Interviewer: What is the target?

Designer: It is a Vagococcus acidifermentans protein containing an NgoFVII-type B3-like DNA-binding domain, and the binder is a nanobody. Every structure, gain, loss and tie here is computed rather than measured.

Interviewer: The target sequence is: MCSFGVDIVNNPFDLLKKVNLEKGHGFKIQDADSYEHVVLPLYSSRTKKVEIRSGLNQWNASGRSRNMDEVYIPIPSWIHQKFKGFFKYSLLEEKSAKNSPPFEVELPNKNLMTCKVAQDNGKGLMSNPNKELGKWILRDVLNLKSGTIVTKDLLDEIGIDSVILTKINNDKYKLDFAKSGTYEKFYKDYR

The starting nanobody, numbered sequentially rather than by an antibody scheme, is: QVQLQESGGGLVQPGGSLRLSCAASGSISSDDLVGWYRQAPGKQREPVAISFRGGYIWYAEPVKGRFTISRDNAQNKVYLQMNSLKPEDTAVYYCWLYRPDSQPASWGQGTQVTVSS

Predicted starting complex, target first:
């Protein structure tokens, strides 16, 4: 086991500074150093809260019957503008084509989940079927009872308020949780 | 509310190892979130390792590959094995237990870890 395991992936922002690589996909130098990434908040970047009827609480939105496990991870619009091509999604496409094609996401437990960019203006990372992400986050990981509102205070109590999404190729990504404040630093540094 | 008591801290040279233990006054179930946080002088307390429900374990980047959290639910204990210690690991380490349907998380009183050459 090499001590420079601490240089791997869990903070790709620091790795990008160290290796000074161009934006894009990896080479053979190191597995994790070369991959493009974004950081997504588990809360609304606009309000700094987990909204009671969207995001991780999407199951609580009005308008139609929803599975109690329906969630999305917010994708702030500046990420689509700044990191064009990170997702197979463009804000300039016709509004009738709201969703991205599906792609594969490797979860921290190594399981694979089919996801897509969805919701108005591509504001959400959602699973396909749309209940699978919430089943994993809300039930399997956090052990929240169905109907429990997720709050920013809950995320802060746990100390995890962000995810890092690393692009492996056009059809595959990896997702990791990130400590509280990671999205805000990413925003400050890349906006 | 469950009481938590840490032990196993101390002074160690860079490259050394320590094993922290946390004893809980009540039962720890597989549904409970357990973890370790640390606070260095002048810094905010931060998560180090969290054992989530369902076997998922999260580690902060600076400790990944060097630290290992484990738990023994039969003895109501949580452990943190800390290998290849660095001066940057110097902090007070806190045991943490969280039950999503309960009041605020439970914290231990902390144990000092000092890594100094």
């Amino acid at each position: 086991m090499c001590s420079f395991g601490v240089d791997i992936v869990n903070n790709p922002f620091d790795l990008l500074k160290k290796v000074n690589l161009e934006k894009g996909h990896g080479f053979k130098i190191q597995d994790a150093d070369s991959y493009e990434h974004v950081v997504l908040p588990l809360y609304s970047s606009r309000t700094k809260k987990v909204e009671i009827r969207s995001g991780l609480n999407q199951w609580n939105a009005s308008g139609r019957s929803r599975n109690m496990d329906e969630v999305y991870i917010p994708i702030p619009s500046w990420i689509h503008q700044k990191f064009k091509g990170f997702f197979k999604y463009s804000l300039l496409e016709e509004k009738s084509a709201k969703n991205s094609p599906p792609f594969e996401v490797e979860l921290p437990n190594k399981n694979l989940m089919t996801c897509k960019v969805a919701q108005d203006n591509g504001k959400g990372l959602m699973s396909n079927p749309n209940k699978e992400l919430g089943k994993w986050i809300l039930r399997d990981v956090l052990n929240l009872k169905s109907g429990t509102i997720v709050t920013k205070d809950l995320l802060d109590e746990i100390g995890i308020d962000s995810v890092i999404l690393t692009k492996i190729n056009n059809d595959k990504y990896k997702l990791d949780f990130a400590k509280s404040g990671t999205y805000e630093k990413f925003y400050k540094d890349y906006r | 509310q469950v009481q938590l008591q840490e032990s196993g801290g101390g002074l160690v040279q860079p490259g050394g190892s320590l094993r922290l233990s946390c004893a809980a006054s009540g039962s720890i179930s597989s549904d409970d979130l357990v973890g370790w946080y640390r606070q260095a002088p002048g810094k905010q307390r931060e998560p180090v390792a969290i054992s989530f429900r369902g076997g998922y374990i999260w580690y902060a980047e600076p400790v990944k590959g060097r630290f290992t959290i484990s738990r023994d639910n039969a003895q109501n204990k949580v452990y943190l094995q800390m290998n290849s210690l660095k001066p940057e690991d110097t902090a007070v380490y806190y045991c943490w237990l969280y039950r999503p349907d309960s009041q605020p998380a439970s914290w231990g009183q902390g144990t000092q870890v000092t890594v100094s050459s």

Where does it sit?

Designer: On the target's helix-and-loop stretches Arg139 to Lys145 and Leu154 to Ile160, and the strand from Phe177 to Lys179.

Interviewer: In the binder's CDR2, Gly54 grazes target Asp140. Binder Trp58 lies against target Ile160, Phe177 and Lys179, hydrogen-bonding to Phe177's backbone. Would Gly54Arg with Trp58Val mature affinity?

Designer: No, predicted affinity erodes sharply, so the start remains the running best. No reliable pose emerges. Valine probably cannot replace the broad indole, though arginine may share the blame.

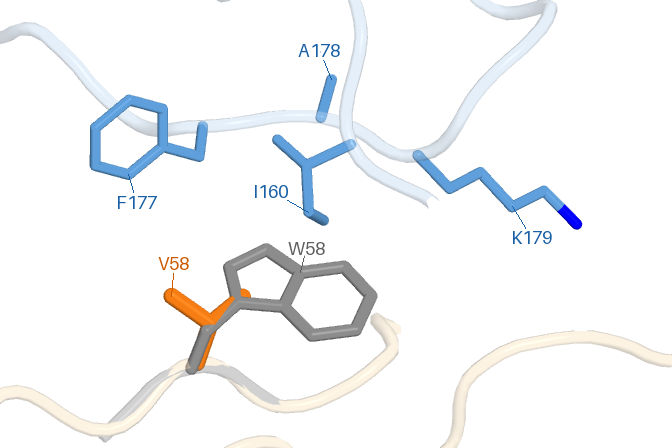
Trp58Val overlaid on the earlier pose, old side chain gray and new orange, with target Ile160, Phe177, Ala178 and Lys179 blue. In every panel, a dashed line is a polar contact in that particular model; only those that persist from model to model count as bonds in the text.

Interviewer: Binder Tyr59 has no steady contact, while Tyr98 in CDR3 rests on target Leu154, Glu157 and Ile158. Tyr59Leu with Tyr98Phe: keep or toss?

Designer: Keep both; predicted binding improves greatly. Phe98 covers the same largely greasy patch, which may suit a ring without a hydroxyl. Binder Tyr56 and Lys64 also gain polar contacts with target Asp176. Neither edit can take sole credit.

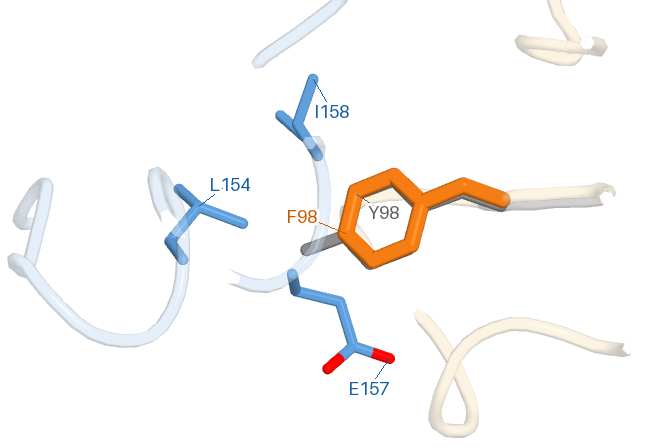
Tyr98Phe with target Leu154, Glu157 and Ile158.

Interviewer: Leu33 in CDR1 brushes target Val141, Leu142 and Ile158, and binder Ala105's backbone hydrogen-bonds to target Glu157. Is binding lower or higher after Leu33Tyr with Ala105Glu?

Designer: Much lower in the prediction, with no dependable pose. Tyrosine may crowd the interface, and glutamate may repel target Glu157.

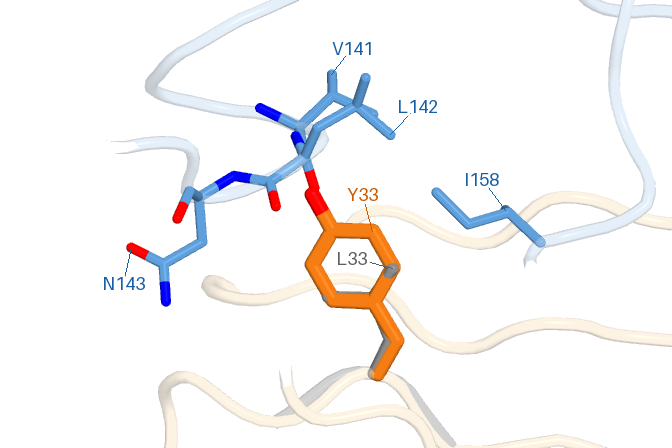
Leu33Tyr overlaid on the earlier pose, with target Val141, Leu142, Asn143 and Ile158.

Interviewer: Binder Asp31's backbone hydrogen-bonds to target Asn143, and binder Pro100 touches target Leu144. Rate Asp31Gly with Pro100Ser: helps, hurts or neutral?

Designer: It hurts predicted binding. Gly31 keeps the bond, but Ser100 makes no lasting contact, and binder Arg53 loses its backbone bond to target Val141. Both edits may loosen their loops.

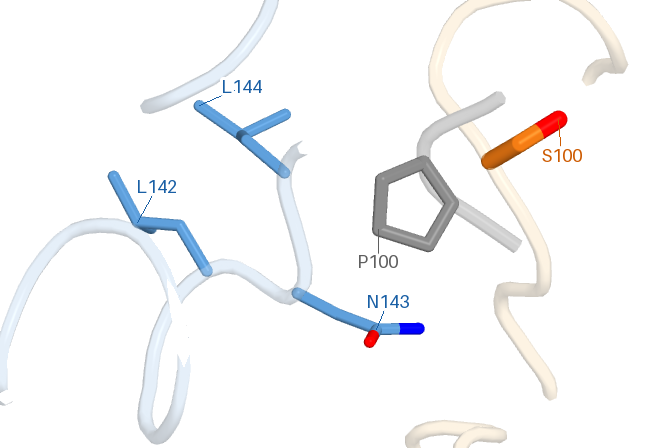
Pro100Ser with target Leu142, Asn143 and Leu144.

Interviewer: Binder Gly54 still skims target Asp140, and binder Phe98 covers target Leu154, Glu157 and Ile158. What verdict for Gly54Ser with Phe98Met?

Designer: Neutral; modelled binding is about flat, and the running best stays. Ser54 meets Asp140 and Met98 covers the same patch, though the bonds to target Asp176 disappear. Another sizeable nonpolar side chain seems tolerable at 98.

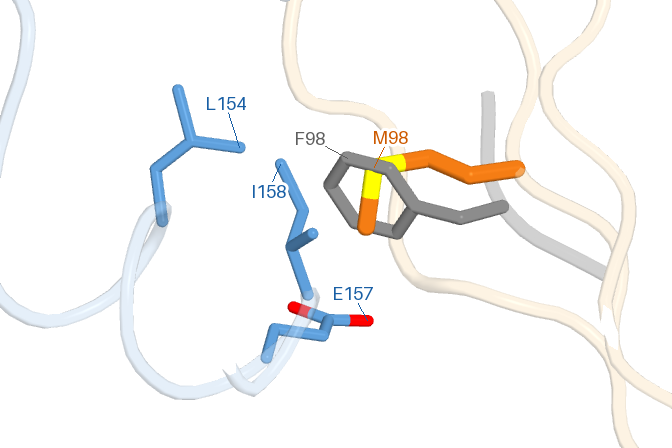
Phe98Met with target Leu154, Glu157 and Ile158.

Interviewer: From those same contacts, is binding diminished in the Gly54Val, Phe98Tyr variant?

Designer: Yes, predicted binding is greatly diminished. Val54 touches target Asp140, while Tyr98 loses target Leu154. That fits a cost for the hydroxyl, but branched valine could also strain CDR2.

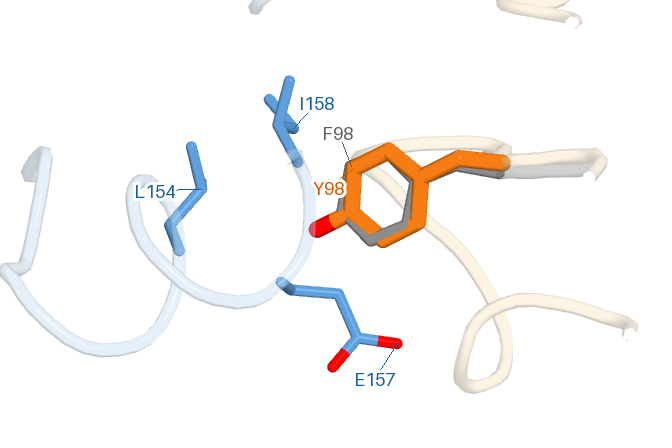
Phe98Tyr with target Leu154, Glu157 and Ile158.

Interviewer: Binder Ile50 contacts target Ile160, and binder Asp101 contacts target Lys145. Would Ile50Val with Asp101Gly count as affinity-maturing?

Designer: No, expected affinity erodes badly. Val50 only grazes target Ile158, and Gly101 has no steady partner. Both replacements may be too short to reach the old contacts.

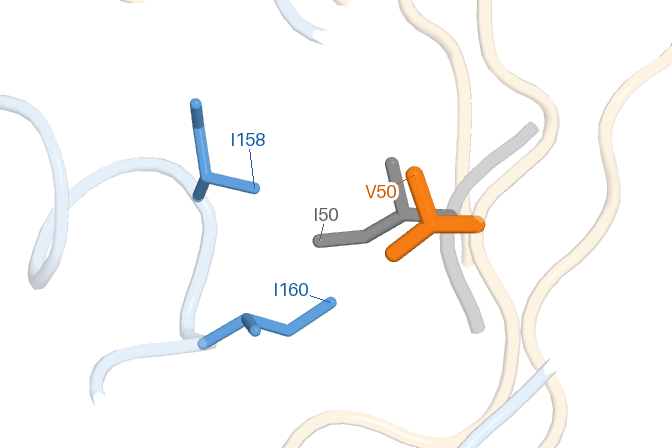
Ile50Val with target Ile158 and Ile160.

Interviewer: In CDR3, Pro104 skims target Glu157, which binder Ala105 touches and bonds to through its backbone. Keep or toss Pro104Leu with Ala105Ser?

Designer: Keep; computed binding improves, making this the running best. Ser105 hydrogen-bonds to Glu157, Leu104 has no steady contact, and binder Gln103 reaches target Leu154. A hydroxyl plausibly suits the carboxylate, though removing proline may also reshape the loop.

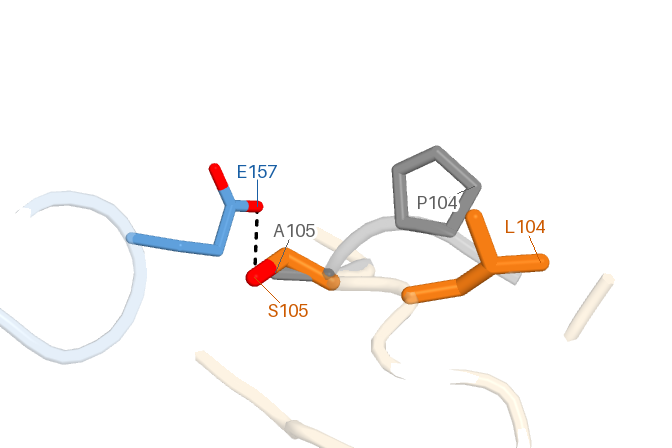
Ala105Ser and Pro104Leu with target Glu157.

Interviewer: Binder Leu33 now leans on target Ile158. Binder Arg53 hydrogen-bonds to the target's Asn143 and Arg139 backbone. Is binding lower or higher after Leu33Arg with Arg53Ile?

Designer: Far lower, as modelled. The pose shifts, Arg33 bonds to target Leu142's backbone, and Ile53 touches target Asp140 and Asn143 without hydrogen bonds. Putting charge near greasy residues and a hydrocarbon against polar ones is probably a poor trade.

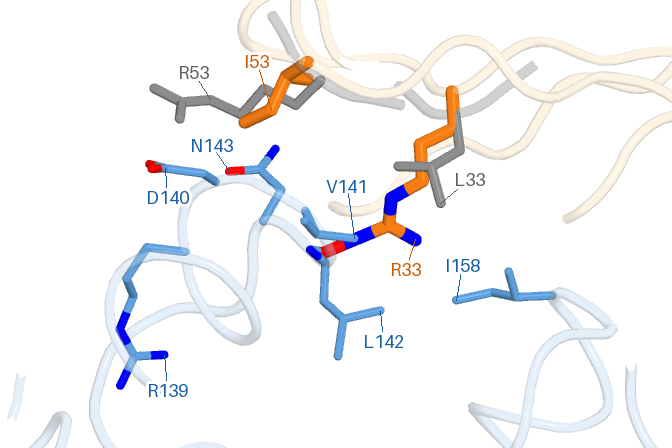
Arg53Ile and Leu33Arg with target Arg139 through Asn143 and Ile158.

Interviewer: Binder Pro100 now touches target Asn143, and binder Ser105 bonds to target Glu157. Does Pro100Arg with Ser105Arg help, hurt or do neither?

Designer: It helps predicted binding, and both edits carry forward. In a shifted pose, Arg100 hydrogen-bonds to the target's Asn143 and Arg139 backbone. Arg105 lies along target Leu154 and forms a salt bridge with Glu157. Long hydrogen-bond donors appear to suit both spots.

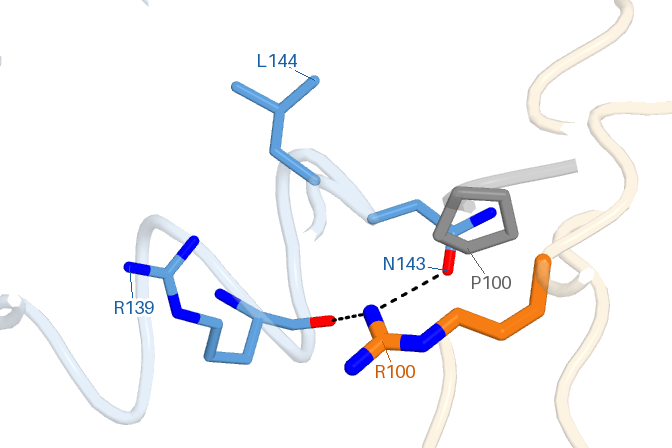
Pro100Arg, with the old binder overlaid on the new pose, beside target Arg139, Asn143 and Leu144.

Interviewer: Binder Asp31 only brushes target Asn143, while Arg105 holds that salt bridge. Your verdict on Asp31Asn with Arg105Gln?

Designer: Unfavourable; computed binding drops steeply. Gln105 hydrogen-bonds to target Glu157 but gives up the charge pairing and target Leu154. Binder Trp96 and Trp107 also lose their bonds to Glu157, so arginine may organise this cluster.

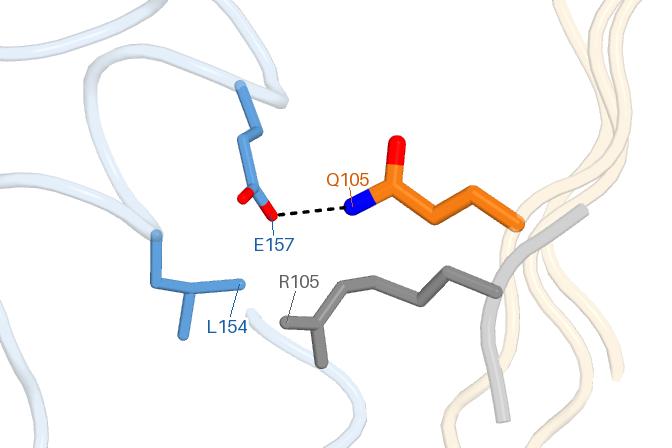
Arg105Gln with target Leu154 and Glu157.

Interviewer: Binder Phe98 now rests on target Asn143, bonding through its own backbone. Binder Gln103 bonds to Asn143's backbone and touches target Lys145. Does Phe98Thr with Gln103Tyr diminish binding?

Designer: Yes, severely in the prediction, leaving no trustworthy pose. Threonine may leave a gap, and tyrosine may not fit where glutamine bonds.

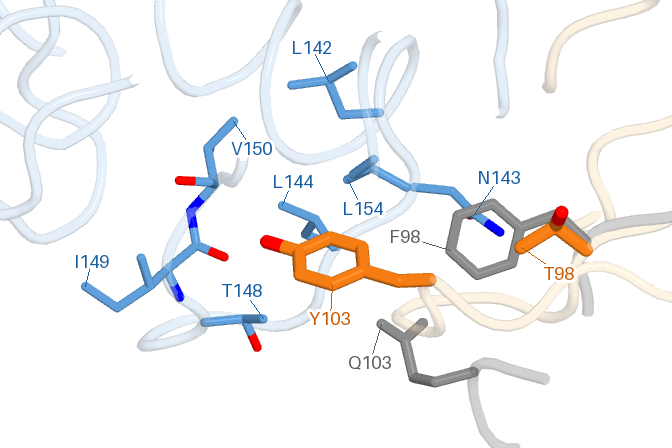
Gln103Tyr and Phe98Thr overlaid on the earlier pose, near target Leu142, Asn143, Leu144 and Leu154.

Interviewer: Binder Leu33 now meets target Asn143, and binder Asp101's backbone bonds to target Lys145. Would Leu33His with Asp101Trp mature affinity?

Designer: No, modelled affinity erodes heavily. His33 bonds to the backbones of target Asp140 and Val141, and Trp101 spreads over target Arg139 and Asn143 through Lys145. These gains don't explain the drop, though lost packing on target Ile160 and Lys179 might.

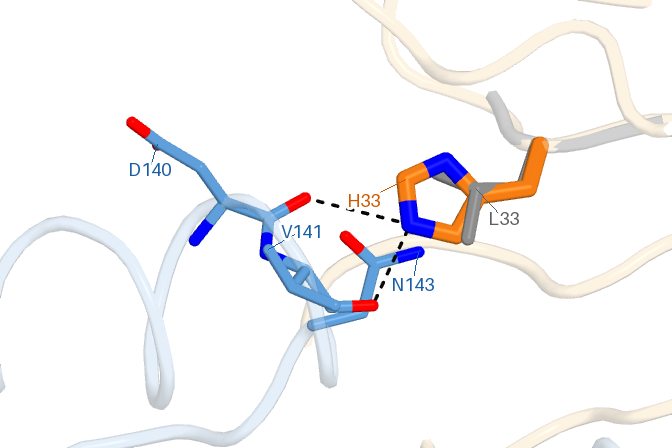
Leu33His, with the old binder overlaid on the new pose, beside target Asp140, Val141 and Asn143.

Interviewer: Binder Phe52 sits on target Val141, and binder Arg100 bonds to target Arg139 and Asn143. Phe52Tyr with Arg100Asn: keep or toss?

Designer: Toss; predicted binding worsens greatly, without a convincing pose. Asparagine probably lacks arginine's reach, and a hydroxyl may be unwelcome beside valine.

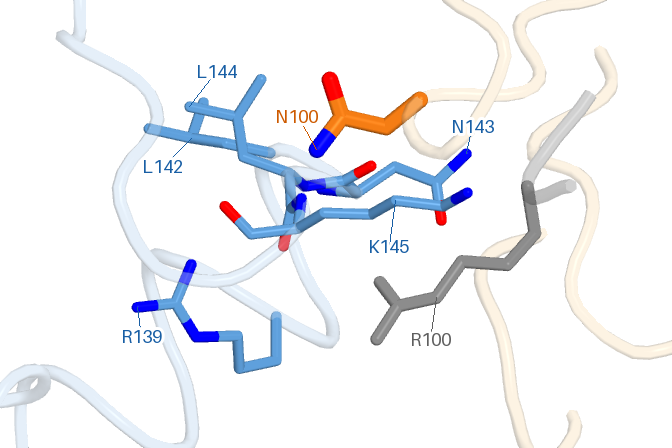
Arg100Asn overlaid on the earlier pose, with target Arg139 and Leu142 through Lys145.

Interviewer: Binder Arg100 and Gln103 both hydrogen-bond to target Asn143. Is binding lower or higher after Arg100Leu with Gln103Trp?

Designer: It is expected to be much lower. The pose moves, placing Leu100 on target Leu144 and Leu154, and Trp103 on target Asp153, Leu154 and Glu157. The new packing apparently cannot repay the lost hydrogen bonds.

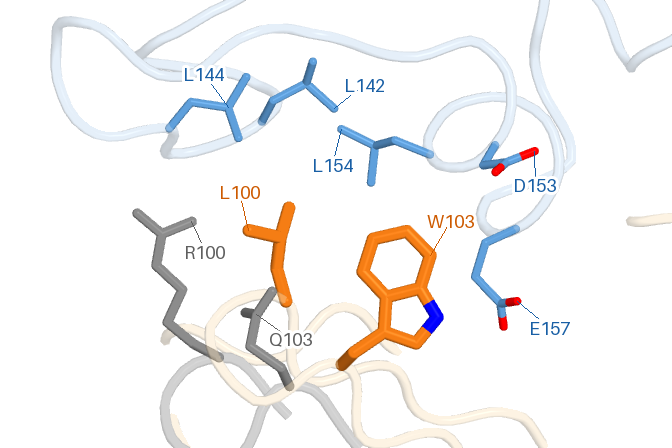
Arg100Leu and Gln103Trp, with the old binder overlaid on the new pose, beside target Leu144, Asp153, Leu154 and Glu157.

Interviewer: Which design is best overall?

Designer: The one carrying Tyr59Leu, Tyr98Phe, Pro100Arg, Pro104Leu and Ala105Arg, which has a confidently modelled interface and is predicted to bind far better than the start: QVQLQESGGGLVQPGGSLRLSCAASGSISSDDLVGWYRQAPGKQREPVAISFRGGYIWLAEPVKGRFTISRDNAQNKVYLQMNSLKPEDTAVYYCWLFRRDSQLRSWGQGTQVTVSS

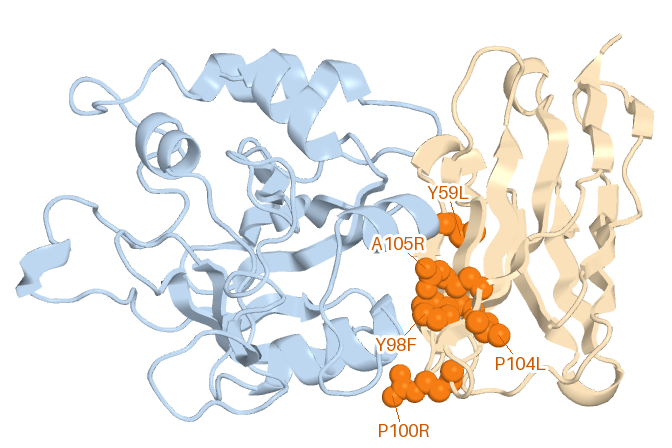
The final complex, target pale blue and binder pale orange, with side chains that differ from the start as orange spheres.

Interviewer: What does this target want from a binder?

Designer: The predictions favour a nonpolar, largely aromatic CDR2, with Ile50, Phe52, Tyr56 and Trp58 covering target Pro108, Val141, Ile160 and Phe177. Binder Tyr37 and Trp96 hold target Ile158, and binder Glu46 pairs with target Lys179.

In CDR3, they favour phenylalanine at 98 and long hydrogen-bond donors nearby: Arg100 and Gln103 for target Asn143, and positively charged Arg105 for target Glu157.

They disfavour shrinking binder positions 50 or 58, adding hydroxyls at 52 or 98, replacing Leu33 with aromatic or charged residues, and removing the arginines at 53, 100 or 105. Since the edits all come in pairs, each single-position preference remains an inference.